# Shaping a nanobody against a superoxide dismutase family protein

The target, a superoxide dismutase family protein or one domain of it: MLSSGCISGCTTLFKPYEKRARAVLLPTAGNTARGTVAFVERADGMQVSYSIQGLAANRLYGFQIHEYGNCSVRDARSAGDVFALVKRLGKSTTDDPEGRMPDIRADANGVATGFIVVSDLALDGIRSVENRSIVILRLNNEASTVARRSAPRLACGVIRPQ

The starting nanobody: QVQLVETGGGLVQAGGSLRLSCAASGSTFSSYLMGWFRQAPGKEREFVATISRSGSNTYYADSVKGRFTISRDNGKNMVYLQMHSLKPEDTAIYYCAASKVIFSGSTSGIQYWGQGTQVTVSS

Folding the sequences together gives this model.
Amino acid sequence: MLSSGCISGCTTLFKPYEKRARAVLLPTAGNTARGTVAFVERADGMQVSYSIQGLAANRLYGFQIHEYGNCSVRDARSAGDVFALVKRLGKSTTDDPEGRMPDIRADANGVATGFIVVSDLALDGIRSVENRSIVILRLNNEASTVARRSAPRLACGVIRPQ
Amino acid sequence: QVQLVETGGGLVQAGGSLRLSCAASGSTFSSYLMGWFRQAPGKEREFVATISRSGSNTYYADSVKGRFTISRDNGKNMVYLQMHSLKPEDTAIYYCAASKVIFSGSTSGIQYWGQGTQVTVSS
């Protein structure tokens, strides 16, 4: 926050823009994956930090933001499809939707930790992921969005503002 | 298309400093996250640092935090990695990267890579 009336030679400390959200991921029926995903948006980017356990060791898992903030159905189908911006923004929808993030790898203890920096998603406006969901996918050598739509969903959590 | 060329690598004694530069050519440089990755012999390429499009936000691997500083100059299409307090463990080929998404856990999703520049830290 800048002090009013100061244009030159004035020093005012202010807090940089920052918005936060968090998802608590719980396992779907018959599964064990669980954890947290934290979102920190700043002026021109967002950090997505994850800590997920209960995965099979040394394997890759899908890591996606889904369109609906609803994990109530036992297999997480209530979360809908992966979040994607519509074509009206001039971007192709046949490539990777914005909600599809890099796959995560579980270590020898079945734990995946790390962070992702994104420039195309936010916690406000048309690109907002707030009140949507995070879903962990079991992968089967499939890369296409269509194939991932039917992949088993191992964990789900709603992205809540903090 | 973005083309990336790294310079500034070399041999340096432990505790020393080195500055890497990455020149970018092609359209829309300012629309990408820029980053540095490194690959030591026999190891996977690993995340070092990334910087937001405007340069206002920086992110670092724990192993380099406090010692390395990433910066960018969008007017000159340059990205820099200032390295201080270098250790033999920092010996690697350093790669400049550009992407819409940068992932600390892997090279997945990186759209453009440079050819790399060798940094060797002697003990």

The site centers on the target's strand from Thr113 to Val118, with Ser119 just beyond. Nearby lie Arg42, Gln47, Tyr50, a loop bearing Asp44 and another running from Arg100 to Asp103. The nanobody meets it mainly through its CDR2 and CDR3 loops. Numbering is sequential along each chain, with no antibody scheme.

All structures and binding outcomes here are predictions, with no measured affinity behind them. Each step mutates the template, the best design so far, and is compared with it. Mutations come in pairs, so their individual effects are inferences.

## Along the target's central strand

What happens when Ser54 goes to Arg and Tyr59 to Asn? Ser54 hydrogen-bonds to the target's Asp44, and Tyr59 lies against its Gln47, Phe115 and Val117.

Predicted binding is far weaker, and the nanobody cannot be placed reliably. Losing a small hydroxyl and a broad ring together may remove too much support.

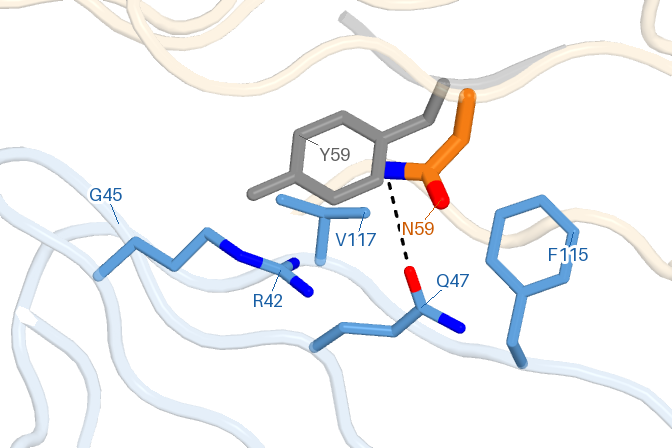
Tyr59 to Asn near the target's Gln47, Phe115 and Val117, with the old side chain gray, the new one orange and target residues blue. Each close-up shows one of several predicted models, with close polar atoms joined by dashes; the discussion ignores those that don't recur across predictions.

How about Ser99 to Gly with Gly105 to Lys? Ser99 has no lasting target contact, and Gly105 only grazes the target's Phe115.

Predicted affinity rises sharply, making this the template. Lys105 rests against the target's Gly114, and the binder's Ser108 now reaches target Pro102. Lysine may fill empty space, while Gly99, still out of contact, may let the loop settle.

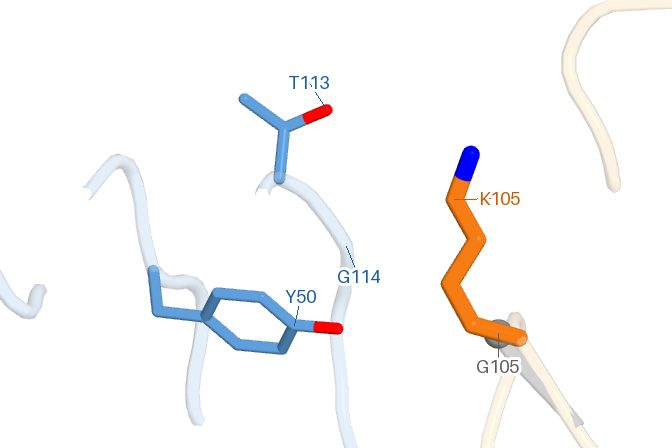
Gly105 to Lys beside the target's Tyr50, Thr113 and Gly114.

What of Ser104 to Thr and Ser108 to Met? Ser104 touches the target's Phe115 and hydrogen-bonds to its backbone, while Ser108 touches target Pro102.

The pair is expected to hurt badly and is dropped. Both new residues keep the old contacts, which leaves the loss unexplained.

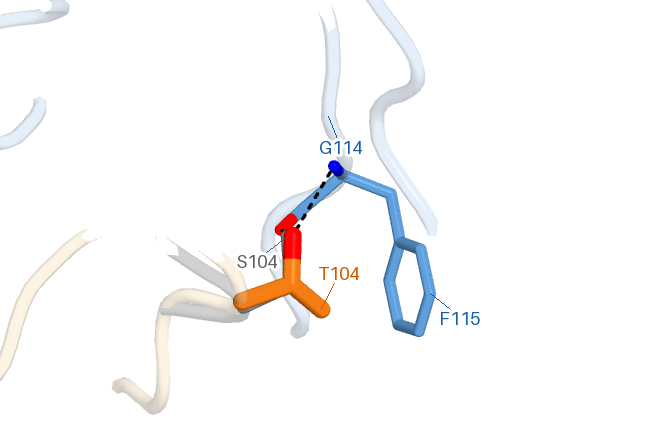
Ser104 to Thr beside the target's Gly114 and Phe115.

## Around the target's Asp44

What do Thr50 to Phe and Asn57 to Tyr do? Thr50 touches the target's Val117, and Asn57 lies against its Arg42 while hydrogen-bonding to Asp44.

This design is predicted to bind much worse. The rings still touch Val117 and Arg42, but position 57 loses its hydrogen bond. Crowding is a plausible cause, since a later step gives up that bond at no net cost.

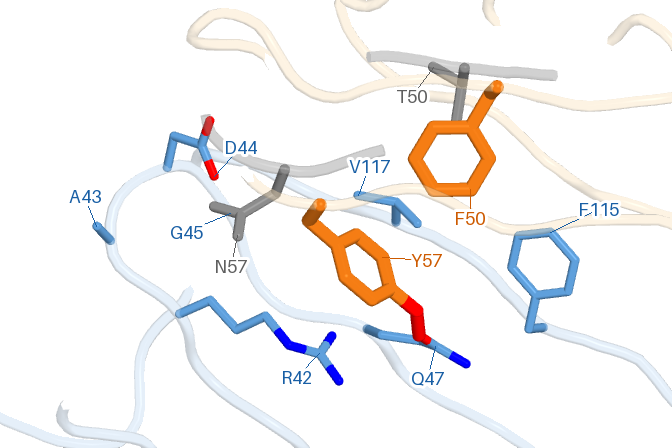
Thr50 to Phe and Asn57 to Tyr near the target's Arg42, Asp44 and Val117.

Suppose Ser52 goes to Arg and Ser54 to Ala, when both serines hydrogen-bond to the target's Asp44?

By the model, binding becomes far less likely, and no dependable arrangement emerges. Arginine could pair with aspartate in principle, but that apparently cannot replace two short hydroxyl side chains.

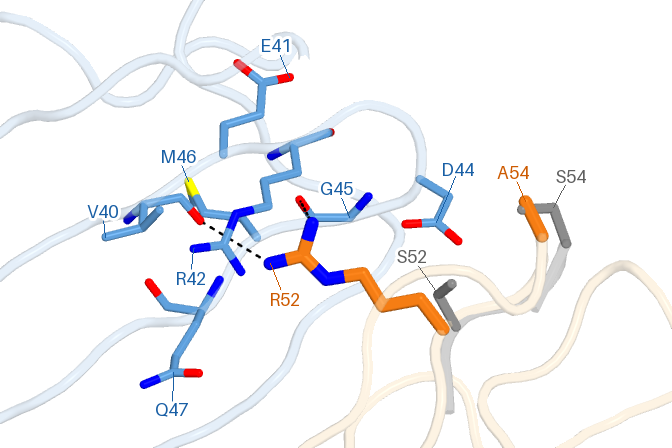
Ser52 to Arg and Ser54 to Ala around the target's Arg42, Asp44 and Gly45.

What follows from Arg53 to Leu and Ile102 to Val? Arg53 leans on the target's Ser119, and Ile102 bonds backbone to backbone with its Val117.

Predicted affinity falls steeply. Both contacts survive, but the binder's Ser56 loses its hydrogen bond to Asp44. Removing a positive charge near that acid may unsettle CDR2, though the shorter valine could also contribute.

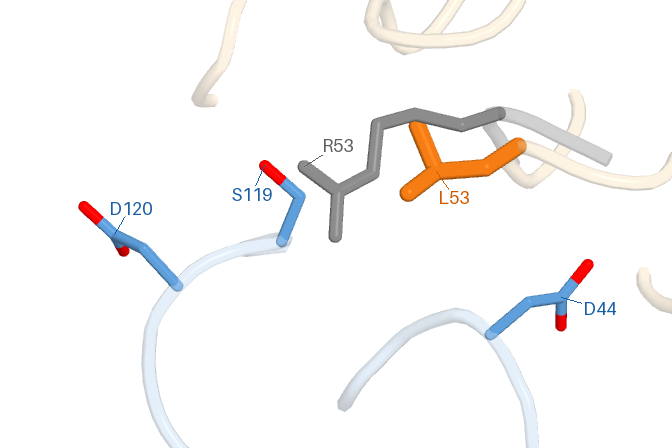
Arg53 to Leu near the target's Asp44, Ser119 and Asp120.

How do Ser52 to His and Ser104 to Tyr fare? These serines hydrogen-bond to the target's Asp44 and Phe115 backbone, respectively.

Predicted binding is much weaker, with the nanobody's placement uncertain. Both enlargements tried at position 104 accompany large losses, hinting that space there is tight.

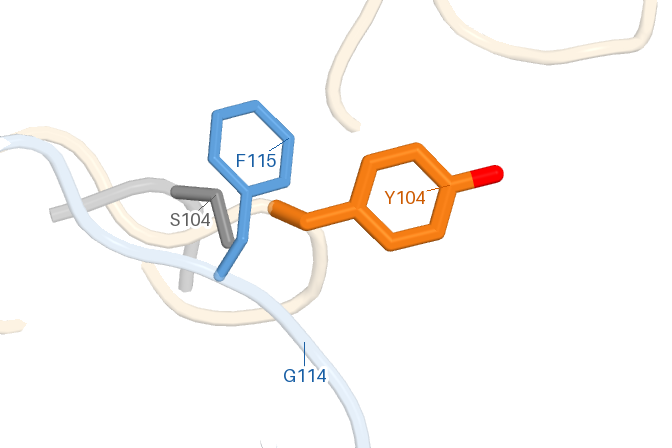
Ser104 to Tyr beside the target's Gly114 and Phe115.

## From the target's Pro102 to Ser119

What about Arg53 to Phe with Phe103 to Tyr? Arg53 touches the target's Ser119, while Phe103 spans its Tyr50, Pro102, Asp103, Ile104 and Ile116.

The design is predicted to bind worse. Phe53 keeps Ser119 and adds a backbone hydrogen bond to Asp44, but Tyr103 retains only Pro102 and Ile116. The binder's Thr50, Ser56 and Ser108 also lose contacts, suggesting the new rings shift both loops.

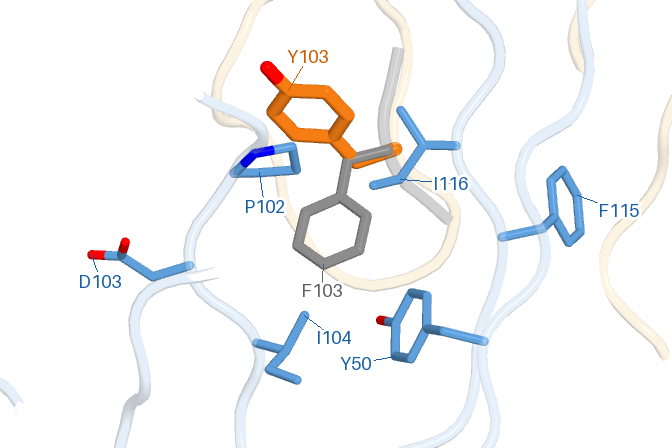
Phe103 to Tyr among the target's Tyr50, Pro102, Asp103 and Ile116.

And Arg53 to Lys with Val101 to Ile? Arg53 still meets the target's Ser119, and Val101 sits against its Pro102 and Val118.

These are expected to help, and both enter the template. Lys53 keeps Ser119 and bonds to Asp44 through its backbone, although the binder's Ser52 fits less closely against that acid. Phe53 made the same bond, so retaining the charge may matter more. Ile101 keeps valine's partners, perhaps filling the nonpolar space better.

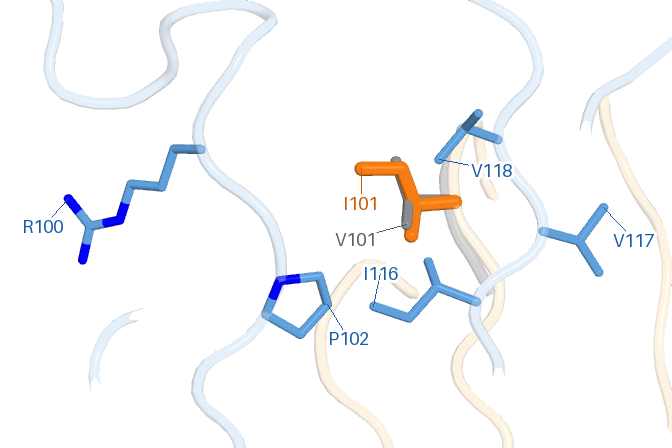
Val101 to Ile near the target's Pro102, Ile116 and Val118.

## The patch at the target's Gln47 and Phe115

What comes of Tyr59 to Asn alongside Lys105 to Ile? Tyr59 covers the target's Gln47, Phe115 and Val117, and Lys105 touches its Gly114.

Predicted affinity drops a long way. Asn59 hydrogen-bonds to Gln47 and keeps Phe115 but misses Val117, while Ile105 moves to the target's Ile104 and Arg105. The binder's Asn57 and Phe103 gain contacts, and Lys53 loses Ser119. New polar bonds seem a poor exchange for the ring.

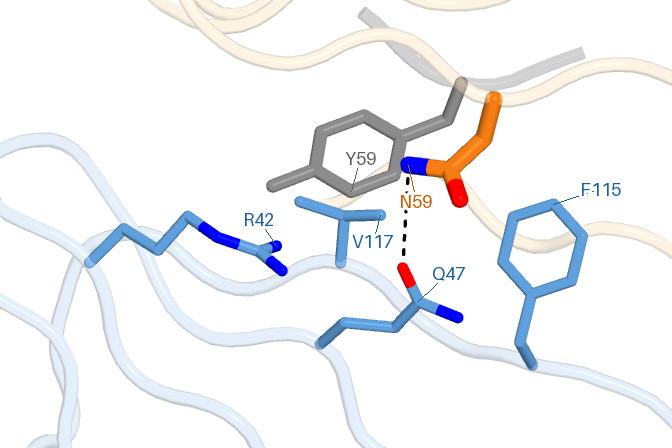
Tyr59 to Asn facing the target's Gln47, Phe115 and Val117.

What if Tyr59 goes to Leu and Asn57 to Arg? Tyr59 covers that same patch, and Asn57 touches the target's Arg42 and bonds to Asp44.

The model makes this design far less likely to bind. Arg57 loses the hydrogen bond and puts positive charge beside Arg42. Leu59 keeps Gln47 and Phe115 but also misses Val117, suggesting that a nonpolar residue needs the ring's reach too.

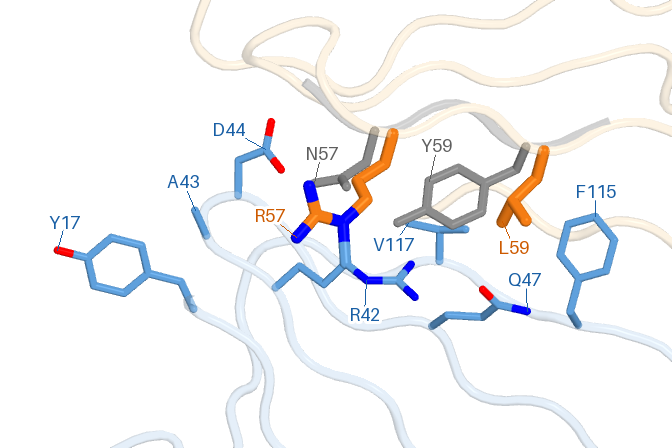
Asn57 to Arg and Tyr59 to Leu near the target's Arg42, Gln47, Phe115 and Val117.

## The target's Arg100 and Asp44 loops

Where do Phe103 to Ser and Ser108 to Glu lead? Phe103 currently touches the target's Tyr50, Pro102 and Ile116, and Ser108 touches Pro102.

Predicted binding is stronger, so this becomes the template. Glu108 forms a salt bridge with the target's Arg100 and a hydrogen bond to the Asp103 backbone, despite nearing that residue's negative charge. Ser103 keeps only Pro102, but the binder's Ile101 gains target Met101 and Ile116, and Lys105 gains Thr113. Removing the ring may let CDR3 sit closer.

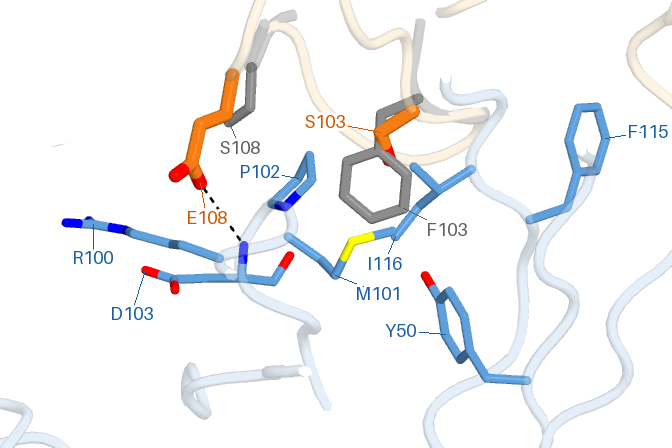
Phe103 to Ser and Ser108 to Glu near the target's Arg100, Pro102 and Asp103.

How about Leu33 to Phe and Lys105 to Met? Leu33, in CDR1, touches the target's Val117 and Ser119, and Lys105 its Thr113 and Gly114.

Predicted affinity is about unchanged, and the template stays. Phe33 adds Val118, but Met105 only brushes Tyr50, Thr113 and Gly114, and the binder's Thr50 loses Val117. Gains and losses may cancel.

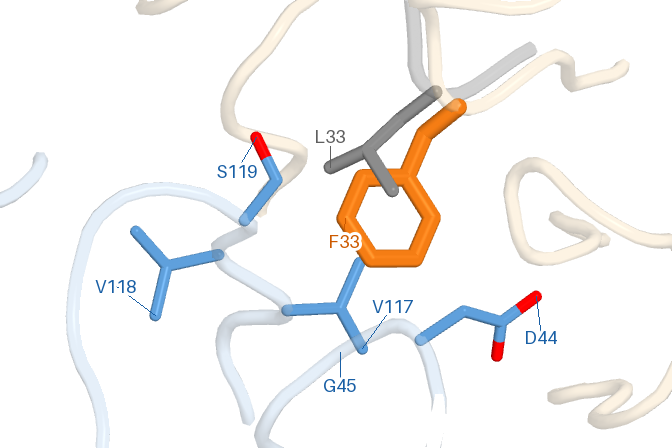
Leu33 to Phe beside the target's Val117, Val118 and Ser119.

What happens with Ser52 to Glu and Asn57 to Arg? Both original residues hydrogen-bond to the target's Asp44, and Asn57 also touches Arg42.

The design is predicted to bind about as well, and is not kept. Both bonds vanish, and each new residue meets a like charge: Glu52 at Asp44, Arg57 at Arg42. Glu52 also reaches target Gly45. The contacts do not explain this tolerance, though the new charges might offset each other. It points to Leu59 as the likelier cause of the earlier loss with Arg57.

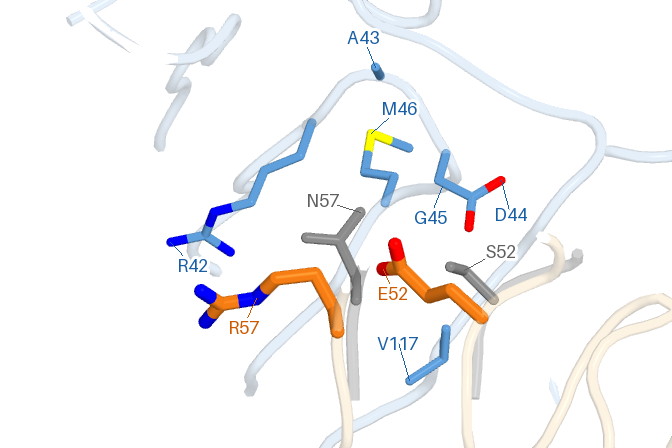
Ser52 to Glu and Asn57 to Arg near the target's Arg42, Asp44 and Gly45.

What do Ser52 to Lys and Glu108 to Asn bring? Ser52 hydrogen-bonds to the target's Asp44, and Glu108 pairs with its Arg100.

Together they are expected to hurt. Lys52 touches Asp44, Gly45 and Val117 and bonds to the Gly45 backbone, but forms no salt bridge. Asn108 keeps only Pro102, and the binder's Thr50 and Ile101 shed contacts. Losing the Arg100 pairing plausibly contributes.

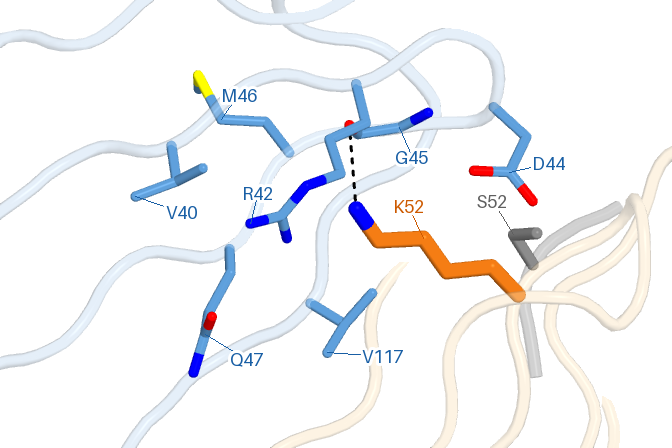
Ser52 to Lys near the target's Asp44, Gly45 and Val117.

What of Ile101 to Val with Ser103 to Arg? Ile101 touches the target's Met101, Pro102, Ile116 and Val118, and Ser103 its Pro102.

Predicted binding is far weaker. Val101 holds only Val118, while Arg103 touches Pro102 and Ile116. A shorter nonpolar residue and a bulky charged neighbor probably fit this largely hydrophobic surface poorly.

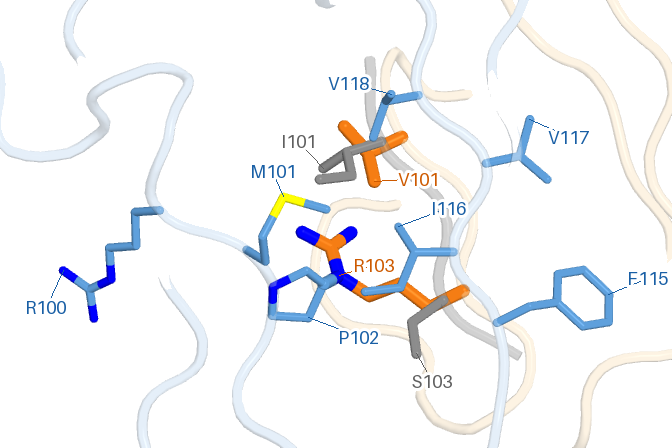
Ile101 to Val and Ser103 to Arg near the target's Met101, Pro102, Ile116 and Val118.

## The whole interface

The best design carries Lys53, Gly99, Ile101, Ser103, Lys105 and Glu108. It is predicted to bind far better than the start, with a confidently modelled interface.

Its sequence: QVQLVETGGGLVQAGGSLRLSCAASGSTFSSYLMGWFRQAPGKEREFVATISKSGSNTYYADSVKGRFTISRDNGKNMVYLQMHSLKPEDTAIYYCAAGKIISSKSTEGIQYWGQGTQVTVSS

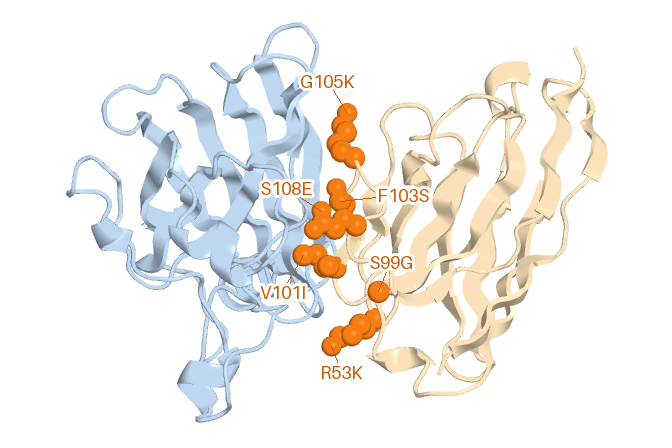
The final complex, with the target pale blue, the binder pale orange and side chains that differ from the start as orange spheres.

The predictions favor a CDR3 that follows the target's strand, with the backbones of binder residues 100, 102 and 104 bonding to Ser119, Val117 and Phe115. They favor isoleucine at 101 for the nonpolar patch, small serines at 103 and 104, lysine at 105 beside Thr113 and Gly114, and glutamate at 108 facing Arg100.

In CDR2, they favor Tyr59 across Gln47, Phe115 and Val117, a positive residue at 53, and small hydrogen-bond donors at 52, 54, 56 and 57 around Asp44, although Glu52 with Arg57 is tolerated. With the caution that paired mutations share the blame, they argue against replacing Tyr59 or Ser54, enlarging Ser104, putting rings at 50 and 57, or bringing a positive charge to 52 or 103.